# Nanobody substitutions against the response regulator PleD

The target is the response regulator PleD from Planctomycetota, possibly a single domain of the protein.

Target sequence: MTKRVLDIGNCAFDHTAIRRMLEQRFGAEVRQAHSQAQALGMLKDVDLVLVNRRMDEDDSDGMPIIEAIKSNPETAHIPVMLISNFADYQSRAEKAGAAPGFGKGEMNSPATIERLAACLGEAVR

Starting nanobody, numbered sequentially along the chain: QVQLVESGGGLVQPGRSLRLSCAASGYPVSISQSAWYRQAPGKQRELVASIVSSGVTVYADSVKGRFTISRDNGKNTVYLQMNSLKPEDTAVYYCNVSDGLYWGQGTQVTVSS

In silico complex, binder last:
């Protein structure tokens, strides 16, 4: 079954890199959102949500999106990962109910692939 | 390969201005978030200013009204115009793109009488 990923708040350049990795490693279908309002309308049948720390549209904080998803009983089951290179933001995201996330510099690391596999299933290669 | 090269730092008297430049290669500043951070001796690195692809900017409270971040997409370069400099602005200033992913080596700004 094709897994579906919603990537929230990444600029076009970084989204393309993330999408290619998810497509190549997991055969995933990846869609993009740029704001909380847009993202919350796109959660049907999503297997994983990726939230950038700062939104590409207006530089707003991504943490409220994680909180909104996890506080809503209809969406709380969806795994959410923060994308940030800063460890303190990753810790705050996990306290808010996110799964362990990753930074863009470690996108292809074995640890990141293992974390993604926990949500998406075995990597295709 | 992404490279960021900062320039424009130096020693200046309080009240003067400096303009920092960050020339990027291998990463398009026009479609990404760019930022300036600074680190004073004994302190943590802190955000000074950021600009996203849409042109929205954010500033630390300590620099609002005095500093302006901008970019020139044709030169793939990000700028920090620093006016009304204070001794408290003394730090190494670092250019950053992709929200902490790529960093320059830093340029020293020293504000001293």
């Amino acid at each position: 079954m094709t897994k579906r990923v919603l990537d929230i708040g990444n600029c076009a350049f970084d989204h393309t890199a993330i999408r290619r990795m998810l497509e190549q490693r997991f055969g995933a279908e990846v869609r993009q959102a740029h704001s909380q309002a847009q993202a919350l309308g796109m959660l049907k049948d999503v297997d994983l949500v990726l939230v950038n720390r700062r939104m590409d549209e207006d530089d707003s904080d991504g943490m409220p999106i994680i909180e909104a998803i996890k506080s809503n009983p209809e969406t709380a089951h969806i795994p959410v990962m923060l994308i940030s290179n800063f460890a303190d933001y990753q810790s705050r995201a996990e306290k808010a109910g996110a799964a362990p996330g990753f930074g863009k510099g470690e996108m292809n690391s074995p640890a990141t692939i293992e974390r993604l596999a926990a949500c998406l299933g075995e990597a295709v290669r | 390969q992404v490279q960021l090269v900062e320039s424009g730092g130096g020693l200046v008297q309080p009240g003067r201005s400096l303009r920092l430049s960050c020339a990027a290669s291998g990463y398009p500043v026009s479609i990404s978030q760019s930022a300036w951070y600074r680190q004073a001796p004994g302190k943590q690195r802190e955000l000074v200013a950021s600009i996203v692809s849409s042109g929205v900017t954010v500033y630390a409270d300590s620099v609002k009204g005095r500093f302006t971040i901008s970019r020139d997409n044709g030169k793939n370069t990000v700028y920090l115009q620093m006016n009304s400099l204070k001794p408290e602005d003394t730090a190494v200033y670092y250019c950053n793109v992709s929200d902490g992913l790529y960093w320059g080596q830093g340029t020293q700004v020293t504000v001293s009488s």

Every structure and every effect on binding described here comes from computation, with nothing measured in the lab.

## Ser98 to Lys

The first variant changes Ser98, in the nanobody's CDR3, to Lys. The starting design cannot be placed reliably on the target, so the serine has no known partners.

The variant is a poorer predicted binder. Its placement is just as uncertain, leaving no contacts to explain the drop, and the starting design remains the parent.

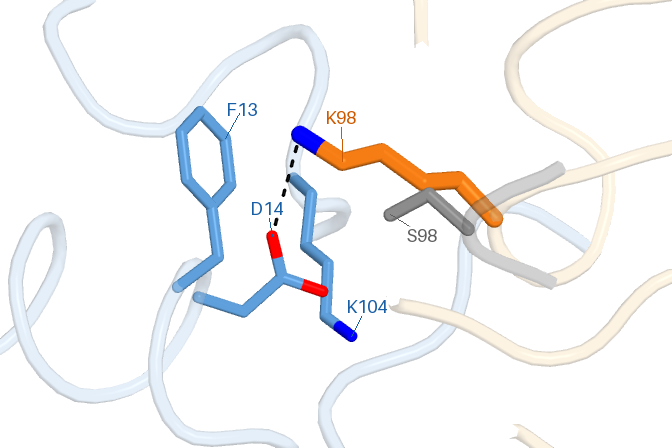
Ser98 to Lys near target Phe13, Asp14 and Lys104, with the old side chain in gray, the new one in orange and target residues in blue. Only one of the repeated predictions is pictured each time, with dashes for its possible hydrogen bonds; the text counts only contacts that most of the models share.

## Ser98 to Asn

The same serine, still without defined contacts, becomes Asn, a neutral polar residue somewhat larger than Ser.

By the model, this variant is less likely to bind. Again no dependable complex emerges to suggest why, and Ser98 stays.

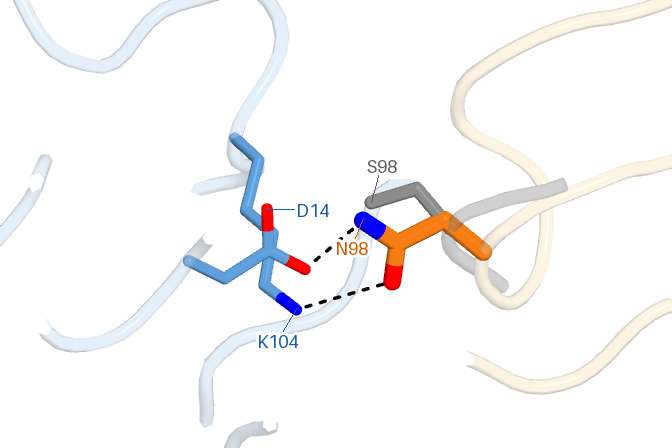
Ser98 to Asn, shown with target Asp14 and Lys104.

## Ser53 to Gly

In CDR2, Ser53 to Gly removes a side chain altogether. Like the rest of the parent, this serine has no established position against the target.

The substitution is expected to enhance affinity. The nanobody now settles into a defined orientation, with Gly53 grazing the target's Asp56. So light a contact explains little, but glycine may let the loop bend or approach in a way that serine hinders. This variant becomes the parent.

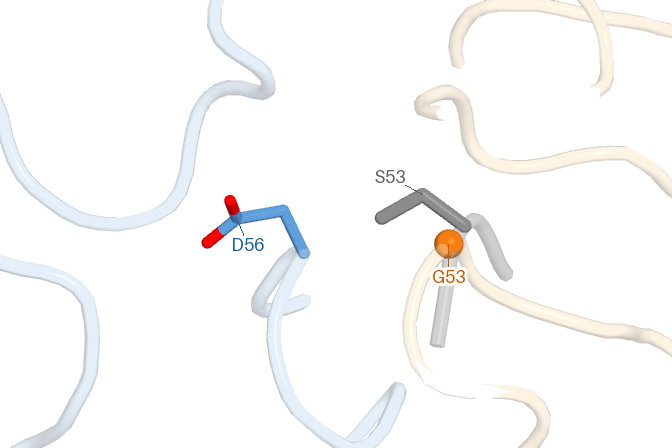
Ser53 to Gly beside target Asp56.

## Gln33 to Thr and Asp99 to Ser

This variant pairs Gln33 to Thr in CDR1 with Asp99 to Ser in CDR3. In the parent, Gln33 rests against target Arg54. Asp99 lies against target Arg53 and forms a salt bridge with it, while its backbone hydrogen bonds to target Asn85.

The result is a much poorer predicted binder, and the model can no longer place it with confidence. Losing the negative charge opposite Arg53 is a plausible cause, but so is shortening residue 33, and this variant cannot separate them. Both substitutions are dropped.

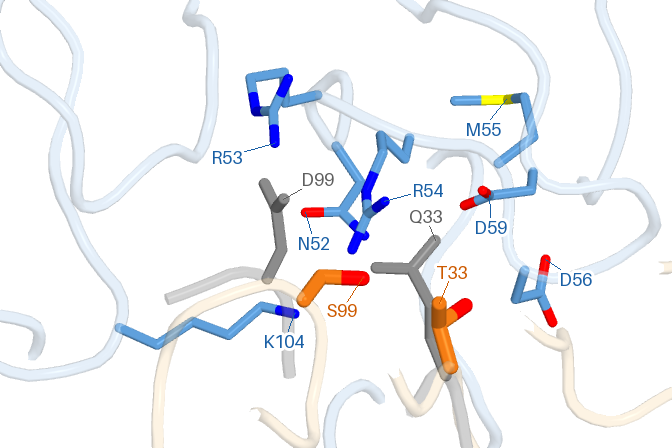
Gln33 to Thr and Asp99 to Ser, with the variant laid onto the parent's pose near target Arg53, Arg54 and Asp56.

## Gly100 to Asp

Gly100 to Asp adds an acidic side chain to CDR3, at a spot where the glycine only brushes target Asn85 and Phe86.

This variant is more likely to bind, by the model. Asp100 makes a salt bridge with target Arg53, hydrogen bonds to Ser84 and to the side chain and backbone of Asn85, and fits against Ser84, Asn85 and Phe86. A short carboxylate seems well suited to this site, which offers a positive charge next to hydrogen bond donors.

CDR2 adjusts too: Val52 gains contact with target Glu57, while Ser54 loses its hydrogen bond to that residue's backbone and Val58 eases off target Asp59. Asp100 is carried forward.

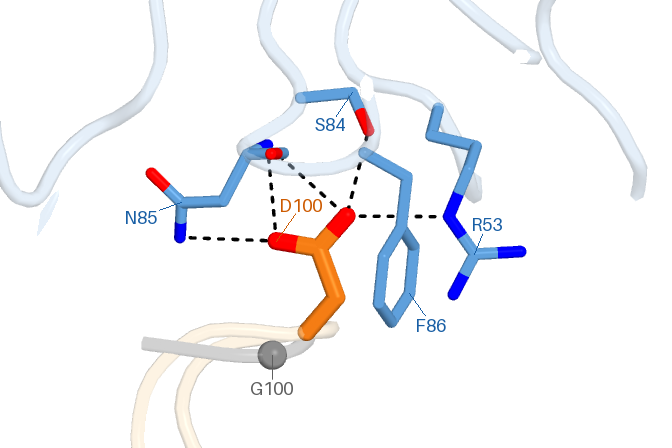
Gly100 to Asp among target Arg53, Ser84, Asn85 and Phe86.

## Val52 to Ile

Val52 in CDR2 lies along the target's acidic stretch of Asp56, Glu57, Asp58 and Asp59. Changing it to Ile adds one carbon and keeps the branched, hydrophobic character.

The substitution is expected to reduce affinity sharply. Ile52 still meets Glu57, Asp58 and Asp59, but no longer Asp56. The fit may be too close for extra bulk, although the contacts change little for so large an effect. The parent keeps Val52.

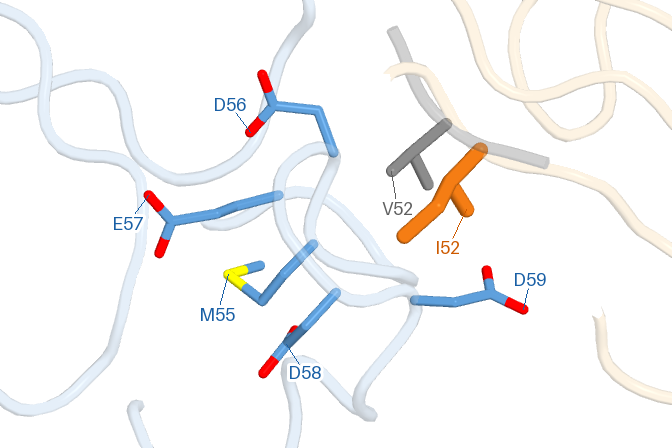
Val52 to Ile along the target loop from Met55 to Asp59.

## Pro28 to Gly

Pro28 in CDR1 sits against the aromatic ring of Phe13, on a target helix. Pro28 to Gly swaps the most constrained residue for the most flexible.

The model rates this variant far less likely to bind and finds no reliable orientation for it. In this parent, the proline probably helps both by covering Phe13 and by holding CDR1 in shape. It is retained.

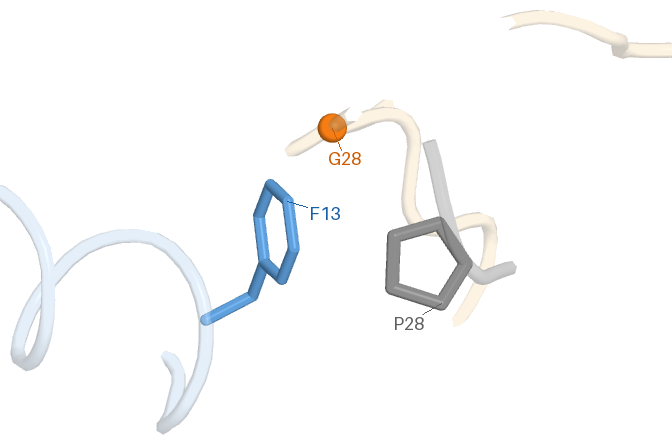
Pro28 to Gly near target Phe13, with the variant laid onto the parent's pose.

## Ile31 to Val and Ser98 to Gly

Here Ile31 to Val in CDR1 comes together with Ser98 to Gly in CDR3. The isoleucine leans on target Phe13, and the serine now hydrogen bonds to target Asp14.

Together they give a far poorer predicted binder. Val31 only skims target Cys11 and Phe13, and Gly98 has no lasting contact. In CDR2, Ser54 regains its bond to the backbone of target Glu57 as Val52 leaves that residue. Both substitutions loosen the hold on the same target helix, so either could be responsible. Neither is kept.

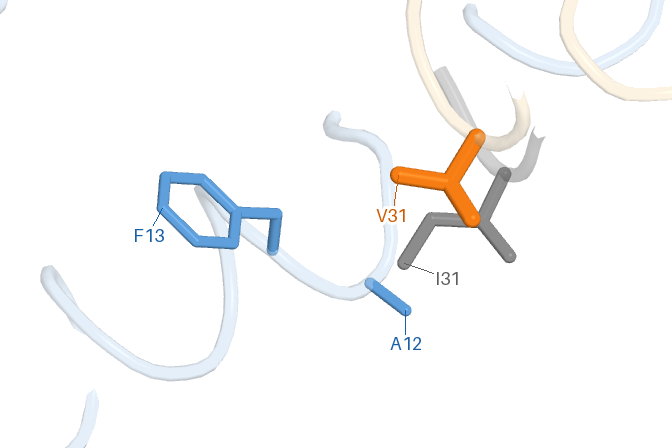
Ile31 to Val next to target Ala12 and Phe13.

## Asp100 to Tyr

Asp100 to Tyr puts a large aromatic side chain in CDR3. The aspartate it replaces pairs with target Arg53, hydrogen bonds to Ser84 and Asn85, and touches Phe86.

A large reduction in affinity is expected, and the complex loses its defined arrangement. Tyrosine cannot supply the salt bridge and may be too bulky for the site. Along with the earlier gain over glycine, this suggests a preference for a compact acid, and Asp100 stays.

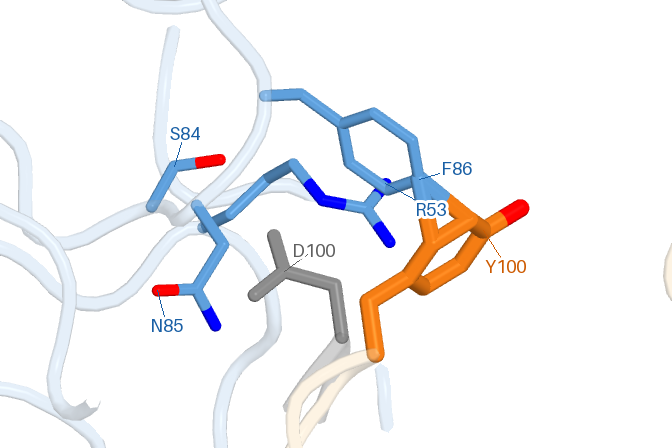
Asp100 to Tyr, shown with target Arg53, Ser84, Asn85 and Phe86.

## Gln33 to Tyr

In the current parent, Gln33 of CDR1 hydrogen bonds to target Asp59 and to the backbone of target Met55. This variant replaces it with Tyr.

It is much less likely to bind, by the model. Tyr33 presses against Asp59 but makes neither hydrogen bond. Glutamine's flexible amide can both donate and accept such bonds, and it probably reaches partners in this polar loop that a rigid ring cannot. The parent is unchanged.

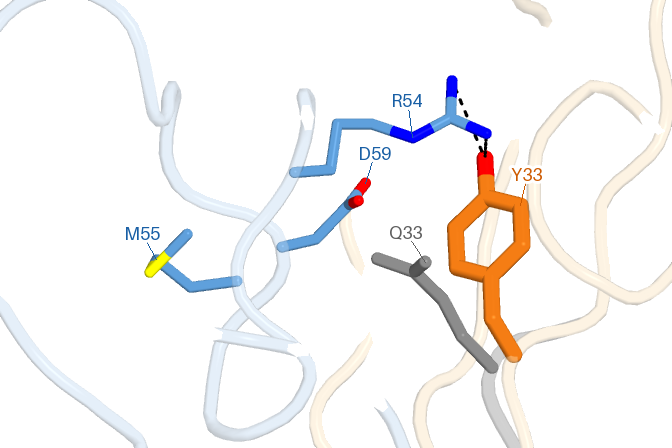
Gln33 to Tyr near target Arg54, Met55 and Asp59.

## Leu101 to Ala

Leu101 in CDR3 lies against target Lys104. Leu101 to Ala trims its side chain to a methyl group.

The variant is a better predicted binder. Ala101 keeps the contact with Lys104, and its backbone now hydrogen bonds to target Asn85. Nearby, the nanobody's Ser98 gains a hydrogen bond to Lys104, while Asp99 settles against target Arg53 and bonds to the backbone of Arg54. In exchange, Gln33 gives up its bond to the target's Met55 backbone, and Asp100 its bond to the Asn85 side chain.

The smaller residue likely lets CDR3 seat itself more closely. This variant is the new parent.

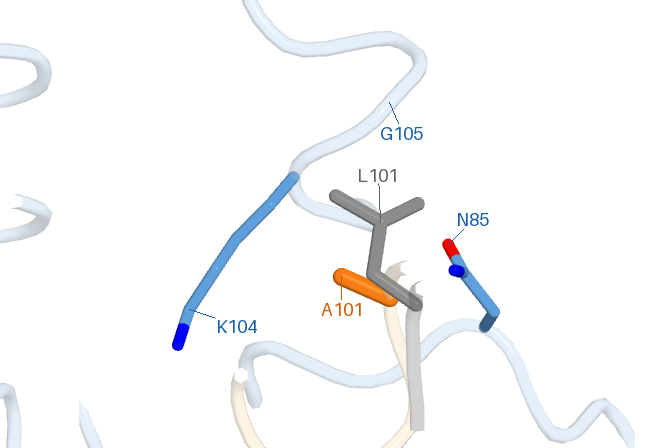
Leu101 to Ala beside target Asn85, Lys104 and Gly105.

## Tyr27 to Gln and Pro28 to Gly

Tyr27 to Gln and Pro28 to Gly alter neighbors in CDR1. Both original residues contact target Phe13, and Tyr27 also rests on target Asp14 and hydrogen bonds to it.

The pair is expected to reduce affinity greatly. Gln27 finds no consistent partner, and Gly28 makes only glancing contact with Phe13. The nanobody's Ser30 moves onto Phe13, and Gln33 trades target Asp59 for Asp56 and the Cys11 backbone. Val52 loses target Glu57, and Ser98 its bond to Asp14. The new contacts apparently fail to make up for those lost, though the blame cannot be divided from this variant alone. It is set aside.

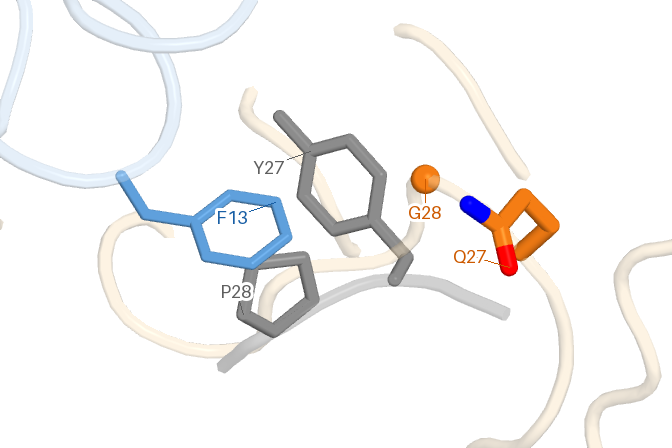
Tyr27 to Gln and Pro28 to Gly near target Phe13, with the parent laid onto the variant's pose.

## Ser50 to Arg

Ser50, at the start of CDR2, hydrogen bonds to target Asp59. Ser50 to Arg introduces a long, positively charged side chain there.

Predicted affinity is about unchanged. Arg50 forms a salt bridge with Asp59 but also comes close to the target's Arg53 and Arg54, so attraction and repulsion may roughly cancel.

Other contacts are exchanged as well. Ser54 bonds to the backbone of target Glu57, Val58 meets target Asp59, and Tyr102 reaches target Gly105. Meanwhile, Gln33 loses its bond to Asp59, and Val52 leaves Glu57 and Asp58. The parent keeps Ser50.

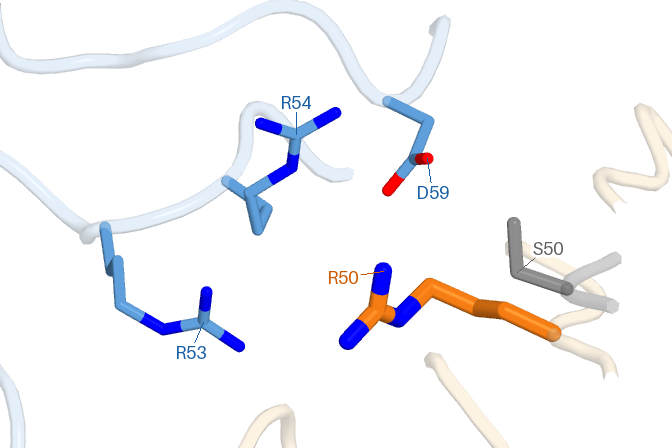
Ser50 to Arg among target Arg53, Arg54 and Asp59.

## Pro28 to Gly in the Ala101 parent

Pro28 to Gly is now made alone in the parent carrying Ala101, where the proline still lies against target Phe13.

This is a much poorer predicted binder. The nanobody shifts on the target, Gly28 hardly reaches Phe13, and Tyr27 loses its hold on both Phe13 and Asp14. Ser30 takes up Phe13 instead, and Gln33 meets target Cys11 and Asp56.

The proline seems to position its neighbor Tyr27, and removing it is enough for a large predicted loss even with the tyrosine present. The variant is not adopted.

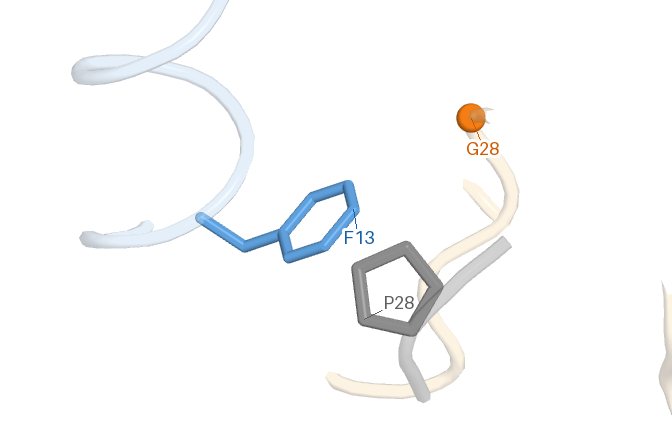
Pro28 to Gly by target Phe13, with the parent laid onto the variant's pose.

## Val58 to His

Val58 in CDR2 has only a faint contact with target Asp59. This variant changes it to His, which is larger and more polar.

By the model, it is about as likely to bind as the parent. His58 is just as marginal a neighbor to Asp59, suggesting a peripheral position where the side chain matters little. Val58 stays.

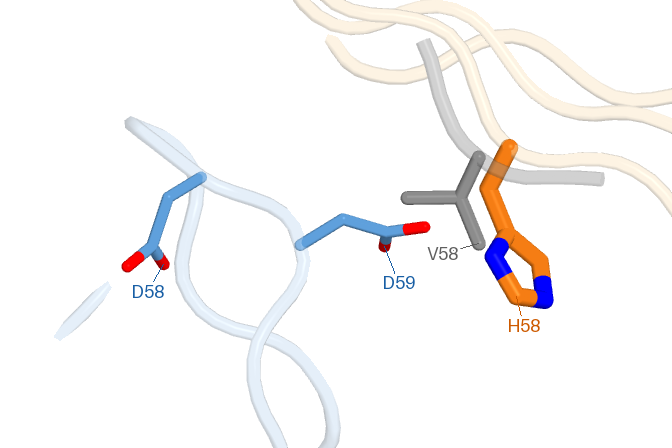
Val58 to His near target Asp58 and Asp59.

## Ser98 to Pro

Ser98 in CDR3 hydrogen bonds to both Asp14 and Lys104 of the target. Ser98 to Pro removes its hydroxyl and restricts the backbone.

Affinity is expected to fall steeply. Pro98 only grazes those residues. Asp99 loses its bond to the backbone of target Arg54, Ala101 loses its bond to target Asn85, and Val52 parts from target Glu57.

Proline probably distorts the loop as well as removing the serine's bonds. With Lys and Asn also faring worse in the starting design, a small hydroxyl side chain appears to fit best among those tried. Ser98 is retained.

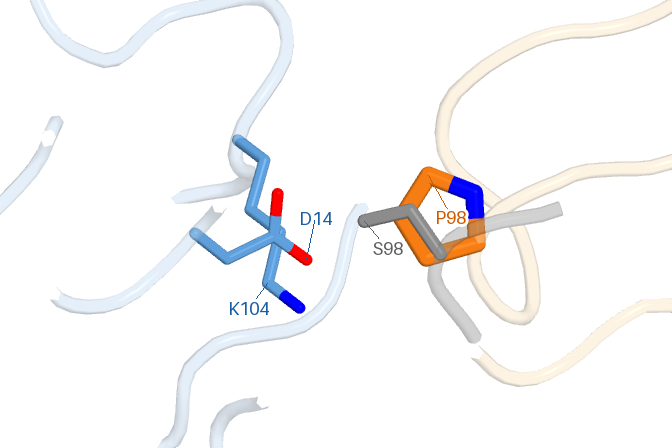
Ser98 to Pro, shown with target Asp14 and Lys104.

## Pro28 to Gly and Ser50 to Arg

This variant combines Pro28 to Gly in CDR1 with Ser50 to Arg in CDR2. In the parent, the proline contacts target Phe13 and the serine hydrogen bonds to target Asp59.

The combination is a better predicted binder, even though Gly28 alone was strongly unfavorable in this same parent and Arg50 alone made little difference.

As before, Gly28 scarcely meets Phe13, Tyr27 lets go of Phe13 and Asp14, and Ser30 moves onto Phe13. Arg50 forms its salt bridge with Asp59 and remains near target Arg53 and Arg54, but now also lies snugly against Arg54 and Asp59. Ser32 gains a hydrogen bond to target Asp56, and Gln33 gains one to target Asn52.

One reading is that glycine releases CDR1 from its old arrangement, which pays off only when Arg50 is there to stabilize a new one. Both substitutions are kept.

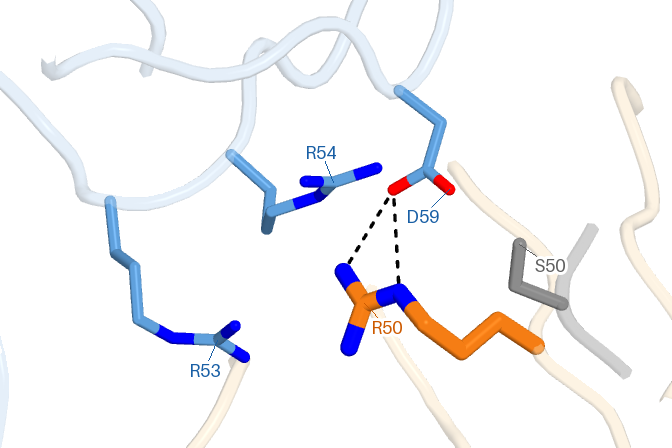
Ser50 to Arg in the variant that also carries Gly28, with target Arg53, Arg54 and Asp59.

## The resulting design

That last variant is the best overall. It carries Pro28 to Gly, Ser50 to Arg, Ser53 to Gly, Gly100 to Asp and Leu101 to Ala. It is a far better predicted binder than the starting nanobody, and its interface is modelled with confidence.

Final sequence: QVQLVESGGGLVQPGRSLRLSCAASGYGVSISQSAWYRQAPGKQRELVARIVGSGVTVYADSVKGRFTISRDNGKNTVYLQMNSLKPEDTAVYYCNVSDDAYWGQGTQVTVSS

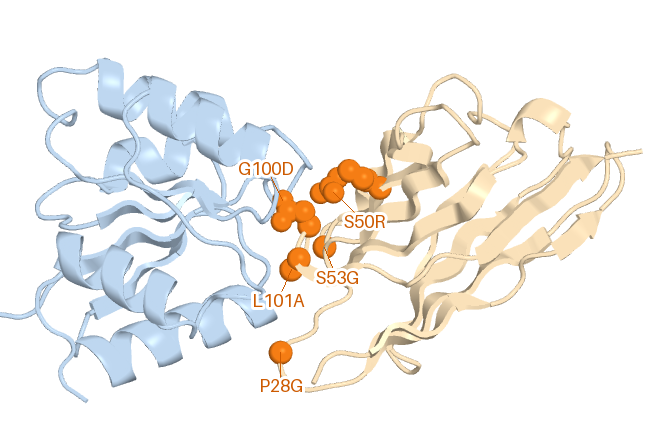
The whole final complex, with the target in pale blue, the nanobody in pale orange and side chains that differ from the start as orange spheres.

## What this target wants from a binder

The predictions favor a binder that matches both charges of the target loop running from Arg53 to Asp59. At its basic end, short acids at nanobody positions 99 and 100 pair with Arg53. Asp100 has the clearest support and also engages target Ser84, Asn85 and Phe86. A small residue at 101 is preferred beside target Lys104, while Tyr102 and the framework's Trp103 cover target Gly105 and Phe86.

At the acidic end, the model favors a close CDR2 fit. Val52 lies against target Asp56 and Asp59, the backbones of Gly53 and Ser54 hydrogen bond to Asp56, and Val56 rests on target Asp58. Arg50 pairs with Asp59, but brought a predicted gain only alongside Gly28. CDR1 contributes polar side chains, with Ser32 bonding to target Asp56 and Gln33 to Asn52 and the Arg54 backbone. Target Phe13 is covered by Tyr27, Pro28 and Ile31 in earlier parents, and by Ser30 in the final design.

The predictions argue against tyrosine at 33 or 100, isoleucine at 52, replacing Ser98 with the residues tried, and removing Pro28 without the accompanying Arg50.